# Substitutions in a nanobody against a bacterial VOC domain-containing protein

The target is a bacterial VOC domain-containing protein: MPVVGIGGVFFRARDPKALLQWYQSHLGIMTTDDYQWRQAAGPTVFMPFSETTDYFPADKPWMMNFRVTELDALLASLRAAGIDVTTDAAWDTPETGRFARIIDPEGNPVELWEPPAA

The starting nanobody, numbered sequentially along its chain, is: DVQLQESGGGLVQAGGSLRLSCAASGSLSSFESVGWWRQAPGKEREFVARIWVLGRPDLADSVKGRFTISIDSAENTLALQMNRLKPEDTAVYYCFAEGLDSYWGQGTQVTVSS

Predicted starting complex, target first:
Amino acid sequence: MPVVGIGGVFFRARDPKALLQWYQSHLGIMTTDDYQWRQAAGPTVFMPFSETTDYFPADKPWMMNFRVTELDALLASLRAAGIDVTTDAAWDTPETGRFARIIDPEGNPVELWEPPAA
Amino acid sequence: DVQLQESGGGLVQAGGSLRLSCAASGSLSSFESVGWWRQAPGKEREFVARIWVLGRPDLADSVKGRFTISIDSAENTLALQMNRLKPEDTAVYYCFAEGLDSYWGQGTQVTVSS
Repeated sequence: MPVVGIGGVFFRARDPKALLQWYQSHLGIMTTDDYQWRQAAGPTVFMPFSETTDYFPADKPWMMNFRVTELDALLASLRAAGIDVTTDAAWDTPETGRFARIIDPEGNPVELWEPPAA
Repeated sequence: DVQLQESGGGLVQAGGSLRLSCAASGSLSSFESVGWWRQAPGKEREFVARIWVLGRPDLADSVKGRFTISIDSAENTLALQMNRLKPEDTAVYYCFAEGLDSYWGQGTQVTVSS
């Protein structure tokens, strides 16, 4: 199988430098490599949703979901930095793990997912 | 071409519990979402609960705290545990799977008597 993974994610931003710094500071994205983020091994879901989905806003053609360890610690850090975090106890189950939603400074939704313990 | 078959409906007194099941001919994990909708006589079909592809549940406000949705991986079935049932929960409950194509089950009647 010649395709072995996602090699990059590229998106438009009004202020790319400020936006990248935000992701680096709060989520630790690209903190170990100027060009490349070496991700921990784990599953990635690649799935087109219907254009009428309400899983993420209709004016956004995609949404980023990040696998997370220690979600509670991350959410505490985000809240301390003044970032609004959306959670719902009904989202979290032992079978599916835990979820949170945030919005980046340019209005892009981001989902944080801590998979269930093995 | 996925087939969905509901079971577990019936008559129950207010305050009681029922567990609905939906058996699928294809893997439930291959859908954008799988869930339950309901329709009372003379009313529009309304959302009850669903599980998104990564497993995150989403429940209507009217059933939060009373209903639980889950997937049984061993049986490849979607389940709806309904507790503290009220007469207003009376409806036909439909299993629904949304993905590249959408599929509905035939429905199962839930009747809650006062």

All structures and effects on binding described here come from computation rather than experiment.

## W52Y + L59Y

Both substitutions lie in the binder's CDR2, where W52 rests against target F49, D54 and Y55, and L59 only grazes target A90. The mutant is predicted to bind more weakly than the starting design and is dropped. It cannot be placed reliably on the target, and the effects of the two substitutions cannot be separated.

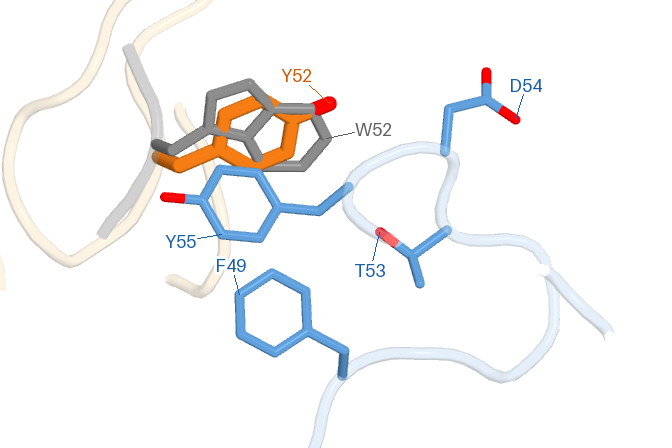
Binder W52Y is shown with the old side chain in gray, the new one in orange, and target F49, D54 and Y55 in blue. Dashes in these pictures mark polar contacts in a single prediction; the text counts only contacts that most of the models share.

## R56Y

Binder R56, in CDR2, lies against target Y55, W91 and F99 and forms a salt bridge with E111, close to the like charge of R101. Tyrosine here is computed to be unfavorable, so arginine stays. No dependable binding mode emerges. The salt bridge, which tyrosine cannot make, probably outweighs any repulsion from R101.

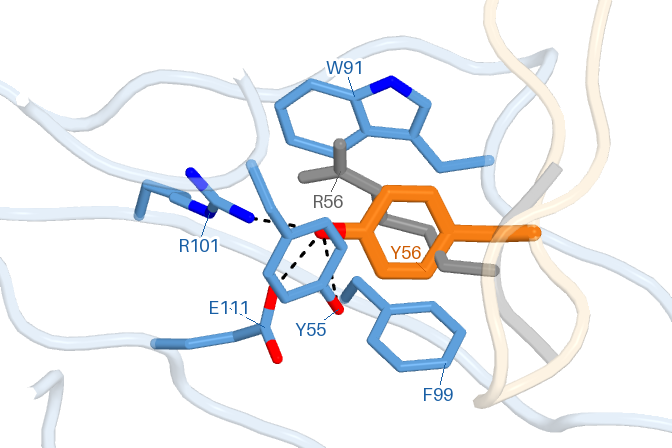
Binder R56Y is shown among target Y55, W91, F99, R101 and E111.

## L54V + E98Q

Binder L54, in CDR2, contacts target V45, F99 and W113, while E98, in CDR3, hydrogen-bonds to target S50. Predicted binding is improved, and this mutant becomes the best design so far. V54 keeps F99 and W113 but loses V45, Q98 retains the S50 bond, and binder W52 no longer rests on target D54. A more compact hydrophobic side chain may fit better, or removing a negative charge near the loop carrying D54 may help; neither substitution can be credited alone.

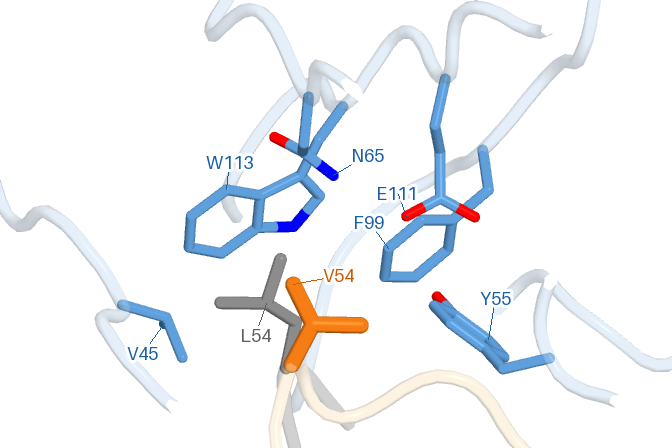
Binder L54V is shown with target residues including V45, F99 and W113.

## V53H

In CDR2, binder V53 sits on a hydrophobic patch formed by target V45, M47 and F49. Histidine is predicted to impair binding severely relative to the best design so far, and valine is kept. The mutant's position on the target is uncertain, but a larger, polar ring is probably a poor match for this nonpolar surface.

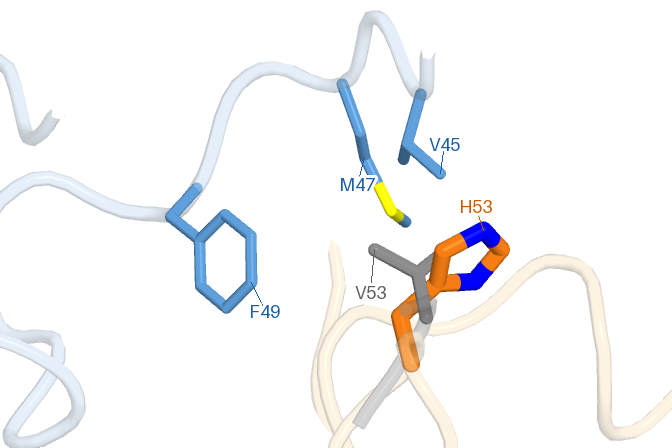
Binder V53H is shown beside target V45, M47 and F49.

## G55A

This substitution adds a methyl group to binder G55, a CDR2 residue whose backbone hydrogen-bonds to target T96. It is computed to be strongly unfavorable and is discarded. No reliable complex is obtained. Such a large effect from so small an addition suggests that the loop needs either glycine's backbone freedom or its lack of bulk.

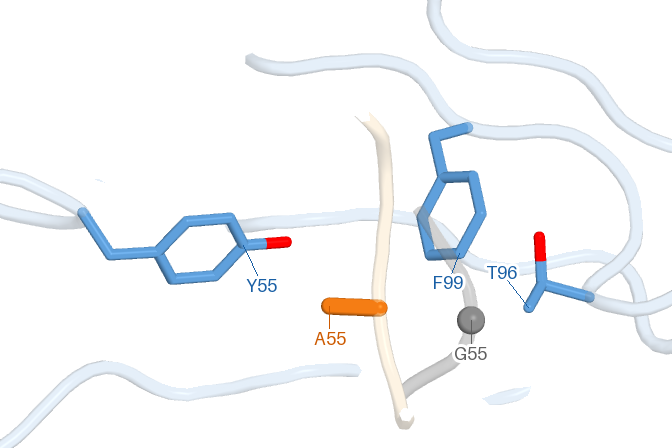
Binder G55A is shown near target Y55, T96 and F99.

## S30P + E32D

In the binder's CDR1, S30 brushes target M47, while E32 lies against target F49 and hydrogen-bonds to T53 and the S50 backbone. Predicted binding is reduced, and neither substitution is kept. P30 remains marginal to the interface. D32 holds F49 and the S50 backbone but loses T53, and binder Q98 loses its bond to S50. Aspartate may be too short to sustain this network, although proline could also contribute.

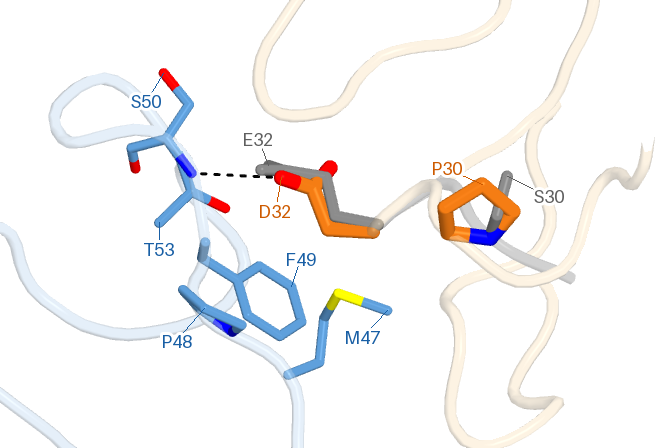
Binder S30P + E32D is shown with target M47, F49, S50 and T53.

## G55I

Isoleucine puts a branched hydrophobic side chain on binder G55, the backbone partner of target T96. The mutant is predicted to bind far more weakly than the best design so far, which stands. Its placement is unresolved. Branching close to the main chain restricts backbone angles and may prevent the loop from taking the shape that glycine allows.

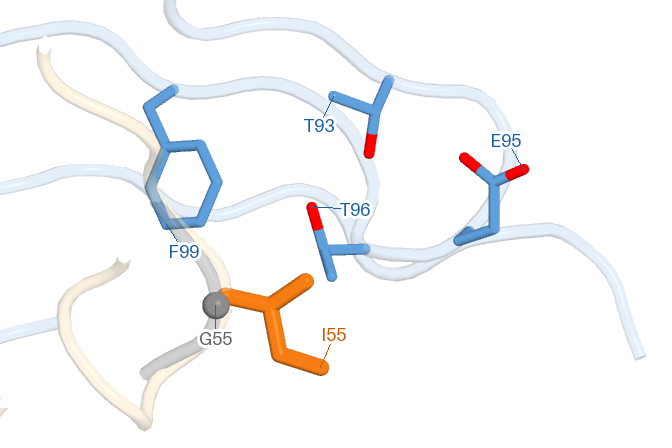
Binder G55I is overlaid on the earlier design's pose, near target T93, E95, T96 and F99.

## W52Y

Tyrosine now replaces binder W52 on its own, in a design where the tryptophan contacts target F49 and Y55. The substitution is predicted to be harmful and is not adopted. Y52 keeps both aromatic partners and adds a hydrogen bond to target D54, but binder E32 loses its bond to target T53. The new bond apparently does not make up for that loss and the smaller ring.

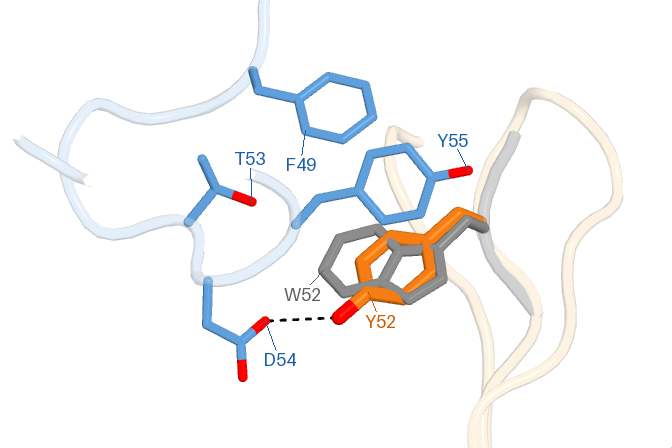
Binder W52Y is shown beside target F49, T53, D54 and Y55.

## W52D

Aspartate replaces the binder W52 ring that meets target F49 and Y55. Predicted binding is sharply reduced, so tryptophan remains. The modelled complex is too uncertain to yield contacts. A short carboxylate would give up the aromatic packing and might also be repelled by target D54.

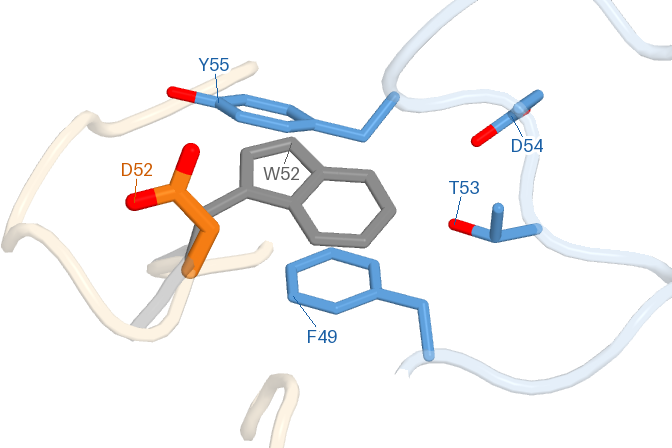
Binder W52D is superimposed on the earlier design's pose, beside target F49, D54 and Y55.

## G55M

Methionine brings a flexible, unbranched side chain to binder G55, whose main chain bonds to target T96. It is predicted to be very harmful and is set aside. No trustworthy arrangement is found. Together with alanine and isoleucine, this suggests that the difficulty lies in having a side chain at all.

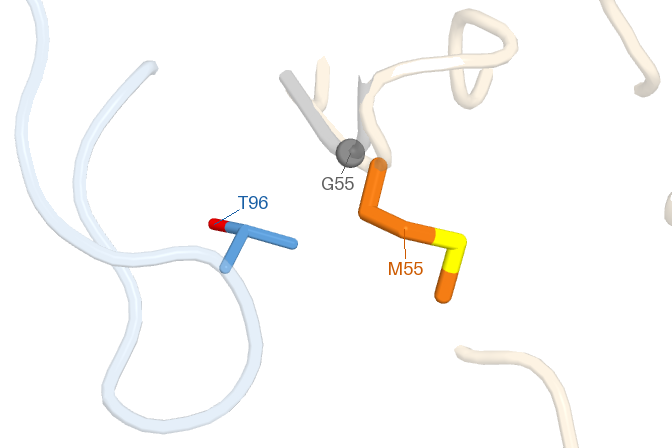
Binder G55M is shown next to target T96.

## W52K

Lysine places a positive charge at binder W52, which lies on target F49 and Y55, near the acidic D54. This is computed to be highly unfavorable, and the best design so far is retained. The mutant has no well-defined binding mode. Any attraction to D54 seems unable to compensate for losing a broad, rigid ring.

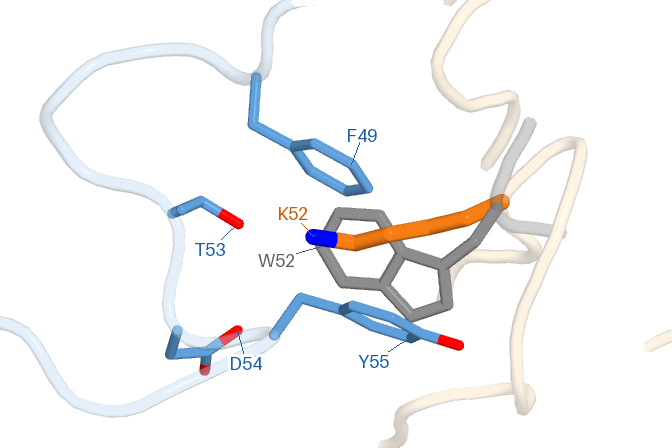
Binder W52K is shown with target F49, D54 and Y55.

## S30I + V54L

Binder S30, in slight contact with target M47, becomes isoleucine, and binder V54, on target F99 and W113, reverts to leucine. The pair is predicted to impair binding and is not carried forward. I30 still only skims M47, whereas L54 regains target V45 and binder W52 regains target D54. These added contacts do not explain the result. It is consistent with a preference for valine at position 54, but S30I may also be responsible.

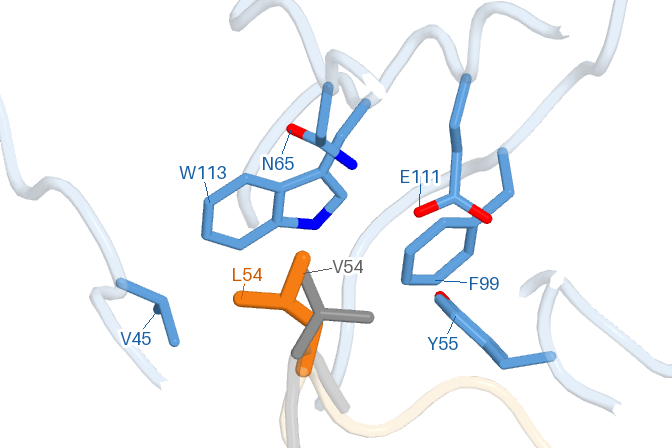
Binder V54L is shown with target residues including V45, F99 and W113.

## W52R

Arginine offers a flat, charged group in place of binder W52, the partner of target F49 and Y55. The mutant is predicted to bind much more weakly and is rejected. Its contacts cannot be assigned with confidence. Charged residues of either sign fare worse here than tyrosine, which points to a need for aromatic surface.

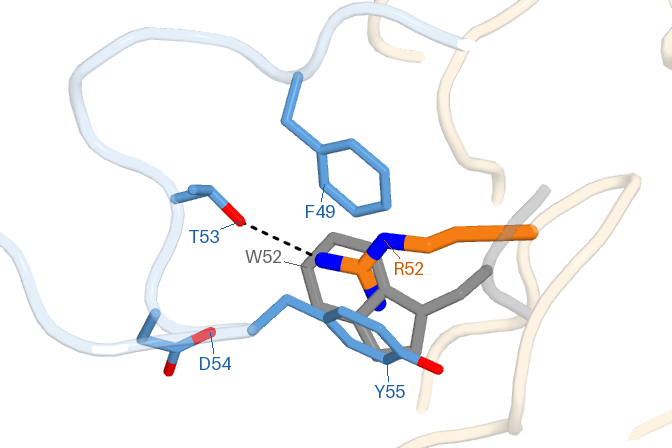
Binder W52R is shown near target F49, D54 and Y55.

## G55S + Q98N

Serine replaces binder G55, whose backbone bonds to target T96, and asparagine shortens binder Q98, which bonds to target S50. Predicted binding is greatly reduced, and both substitutions are dropped. No reliable structure results. The earlier mutants at position 55 make serine the likelier cause, but the effect of Q98N is unknown.

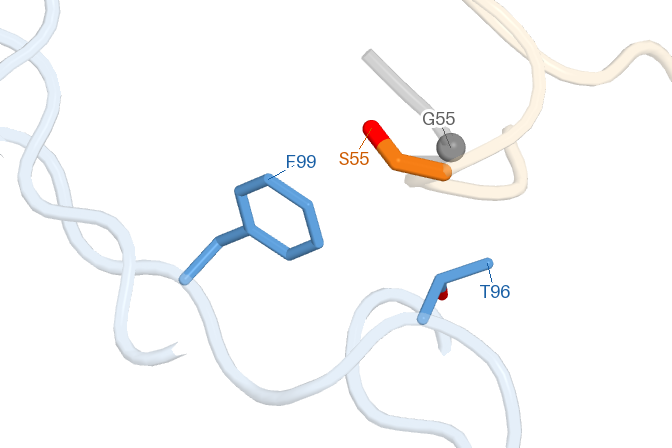
Binder G55S is laid onto the earlier design's pose, near target T96 and F99.

## P57R

Binder P57, in CDR2, rests against target W91 and T93. Arginine is predicted to improve binding markedly, and it joins L54V + E98Q in the best design so far. R57 keeps the T93 contact and forms a backbone-to-backbone hydrogen bond with W91. Proline lacks an amide hydrogen and constrains the chain, so the gain may owe as much to removing proline as to adding arginine.

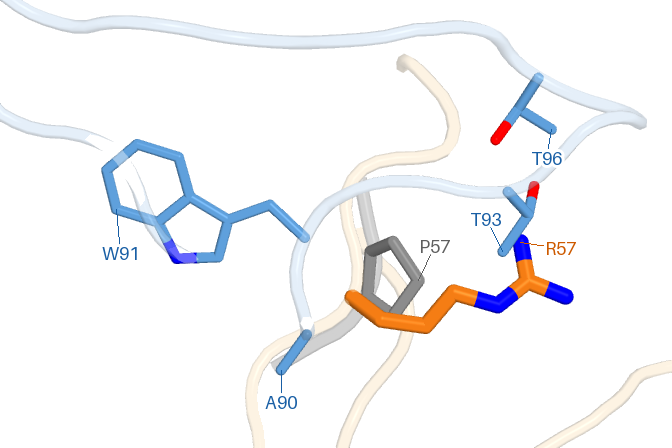
Binder P57R is shown with target A90, W91, T93 and T96.

## G55S

Serine alone now replaces binder G55, the backbone partner of target T96, in the design carrying R57. The substitution is computed to be strongly unfavorable, and glycine stays. The binding geometry is again uncertain. Serine is thus damaging without Q98N, plausibly because even a small polar side chain disturbs the loop.

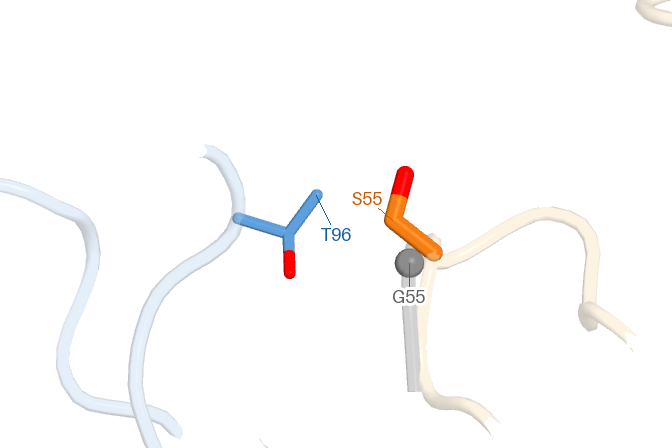
Binder G55S is shown beside target T96.

## G55D

Aspartate introduces a negative charge at binder G55, where the main chain hydrogen-bonds to target T96. It is predicted to impair binding severely and is not kept. D55 touches T96 without the hydrogen bond, binder R57 loses its backbone bond to target W91, and binder V54 gains contact with target Y55. These changes suggest that a side chain here shifts the surrounding loop out of its hydrogen-bonding alignment.

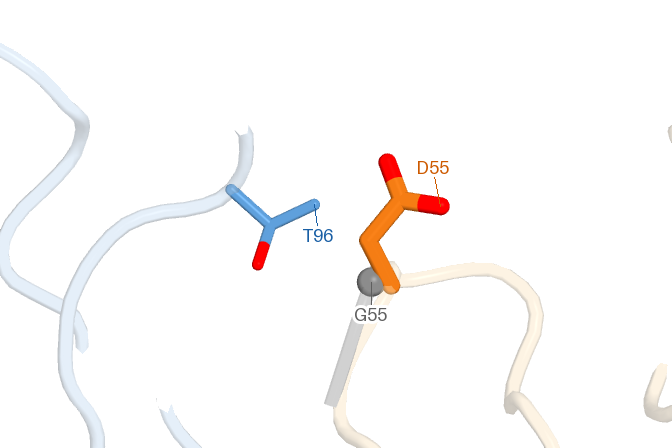
Binder G55D is shown next to target T96.

## Q98K

Lysine replaces binder Q98, the CDR3 residue that hydrogen-bonds to target S50. The mutant is predicted to bind more tightly and becomes the best design so far. K98 bonds to target T52 instead. Its longer reach may allow this switch, and its positive charge may suit a target loop that carries acidic residues, although no salt bridge is seen.

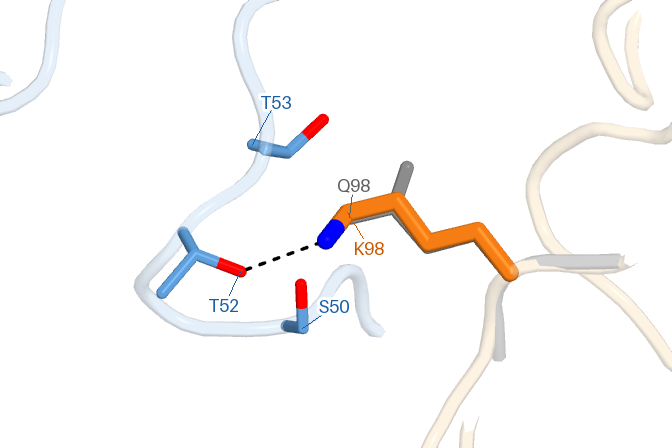
Binder Q98K is shown with target S50, T52 and T53.

## L54V + P57R + E98K

The best design overall differs from the starting nanobody by these substitutions and is predicted to bind far more tightly, with a confidently modelled interface.

Its sequence is: DVQLQESGGGLVQAGGSLRLSCAASGSLSSFESVGWWRQAPGKEREFVARIWVVGRRDLADSVKGRFTISIDSAENTLALQMNRLKPEDTAVYYCFAKGLDSYWGQGTQVTVSS

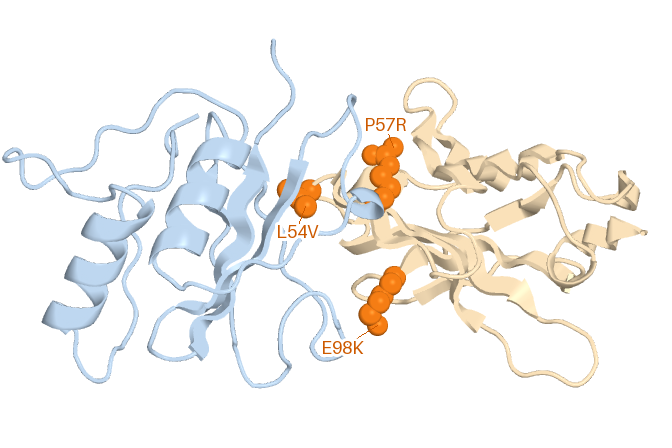
The final complex is shown with the target in pale blue, the binder in pale orange, and the side chains changed by L54V + P57R + E98K as orange spheres.

The predictions favor an interface carried mainly by CDR2. Its nonpolar core is a large aromatic residue at binder position 52, preferably tryptophan, against target F49 and Y55, followed by compact hydrophobic residues at 53 and 54. Binder V53 covers target V45, M47 and F49, while V54 meets target F99 and W113 and, in the final model, V45 as well. Glycine is preferred at 55 for the backbone bond to target T96, and arginine at 56 for aromatic packing and the salt bridge to target E111. Arginine at 57 bonds to the target W91 backbone and, in the final model, also to T93 and T96.

Around this core, the predictions favor long polar side chains: binder E32 reaches target S50 and T53, and binder K98 reaches target T52. The final model also has salt bridges from binder R50 to target D54 and from framework K64 to target D88, and a hydrogen bond from binder D58 to target W91, though no mutant tests these.

The predictions weigh most heavily against a side chain at binder position 55, a charge at 52 and histidine at 53. They also disfavor tyrosine at 52 or 56, and neither mutant involving the peripheral position 30 offers a gain.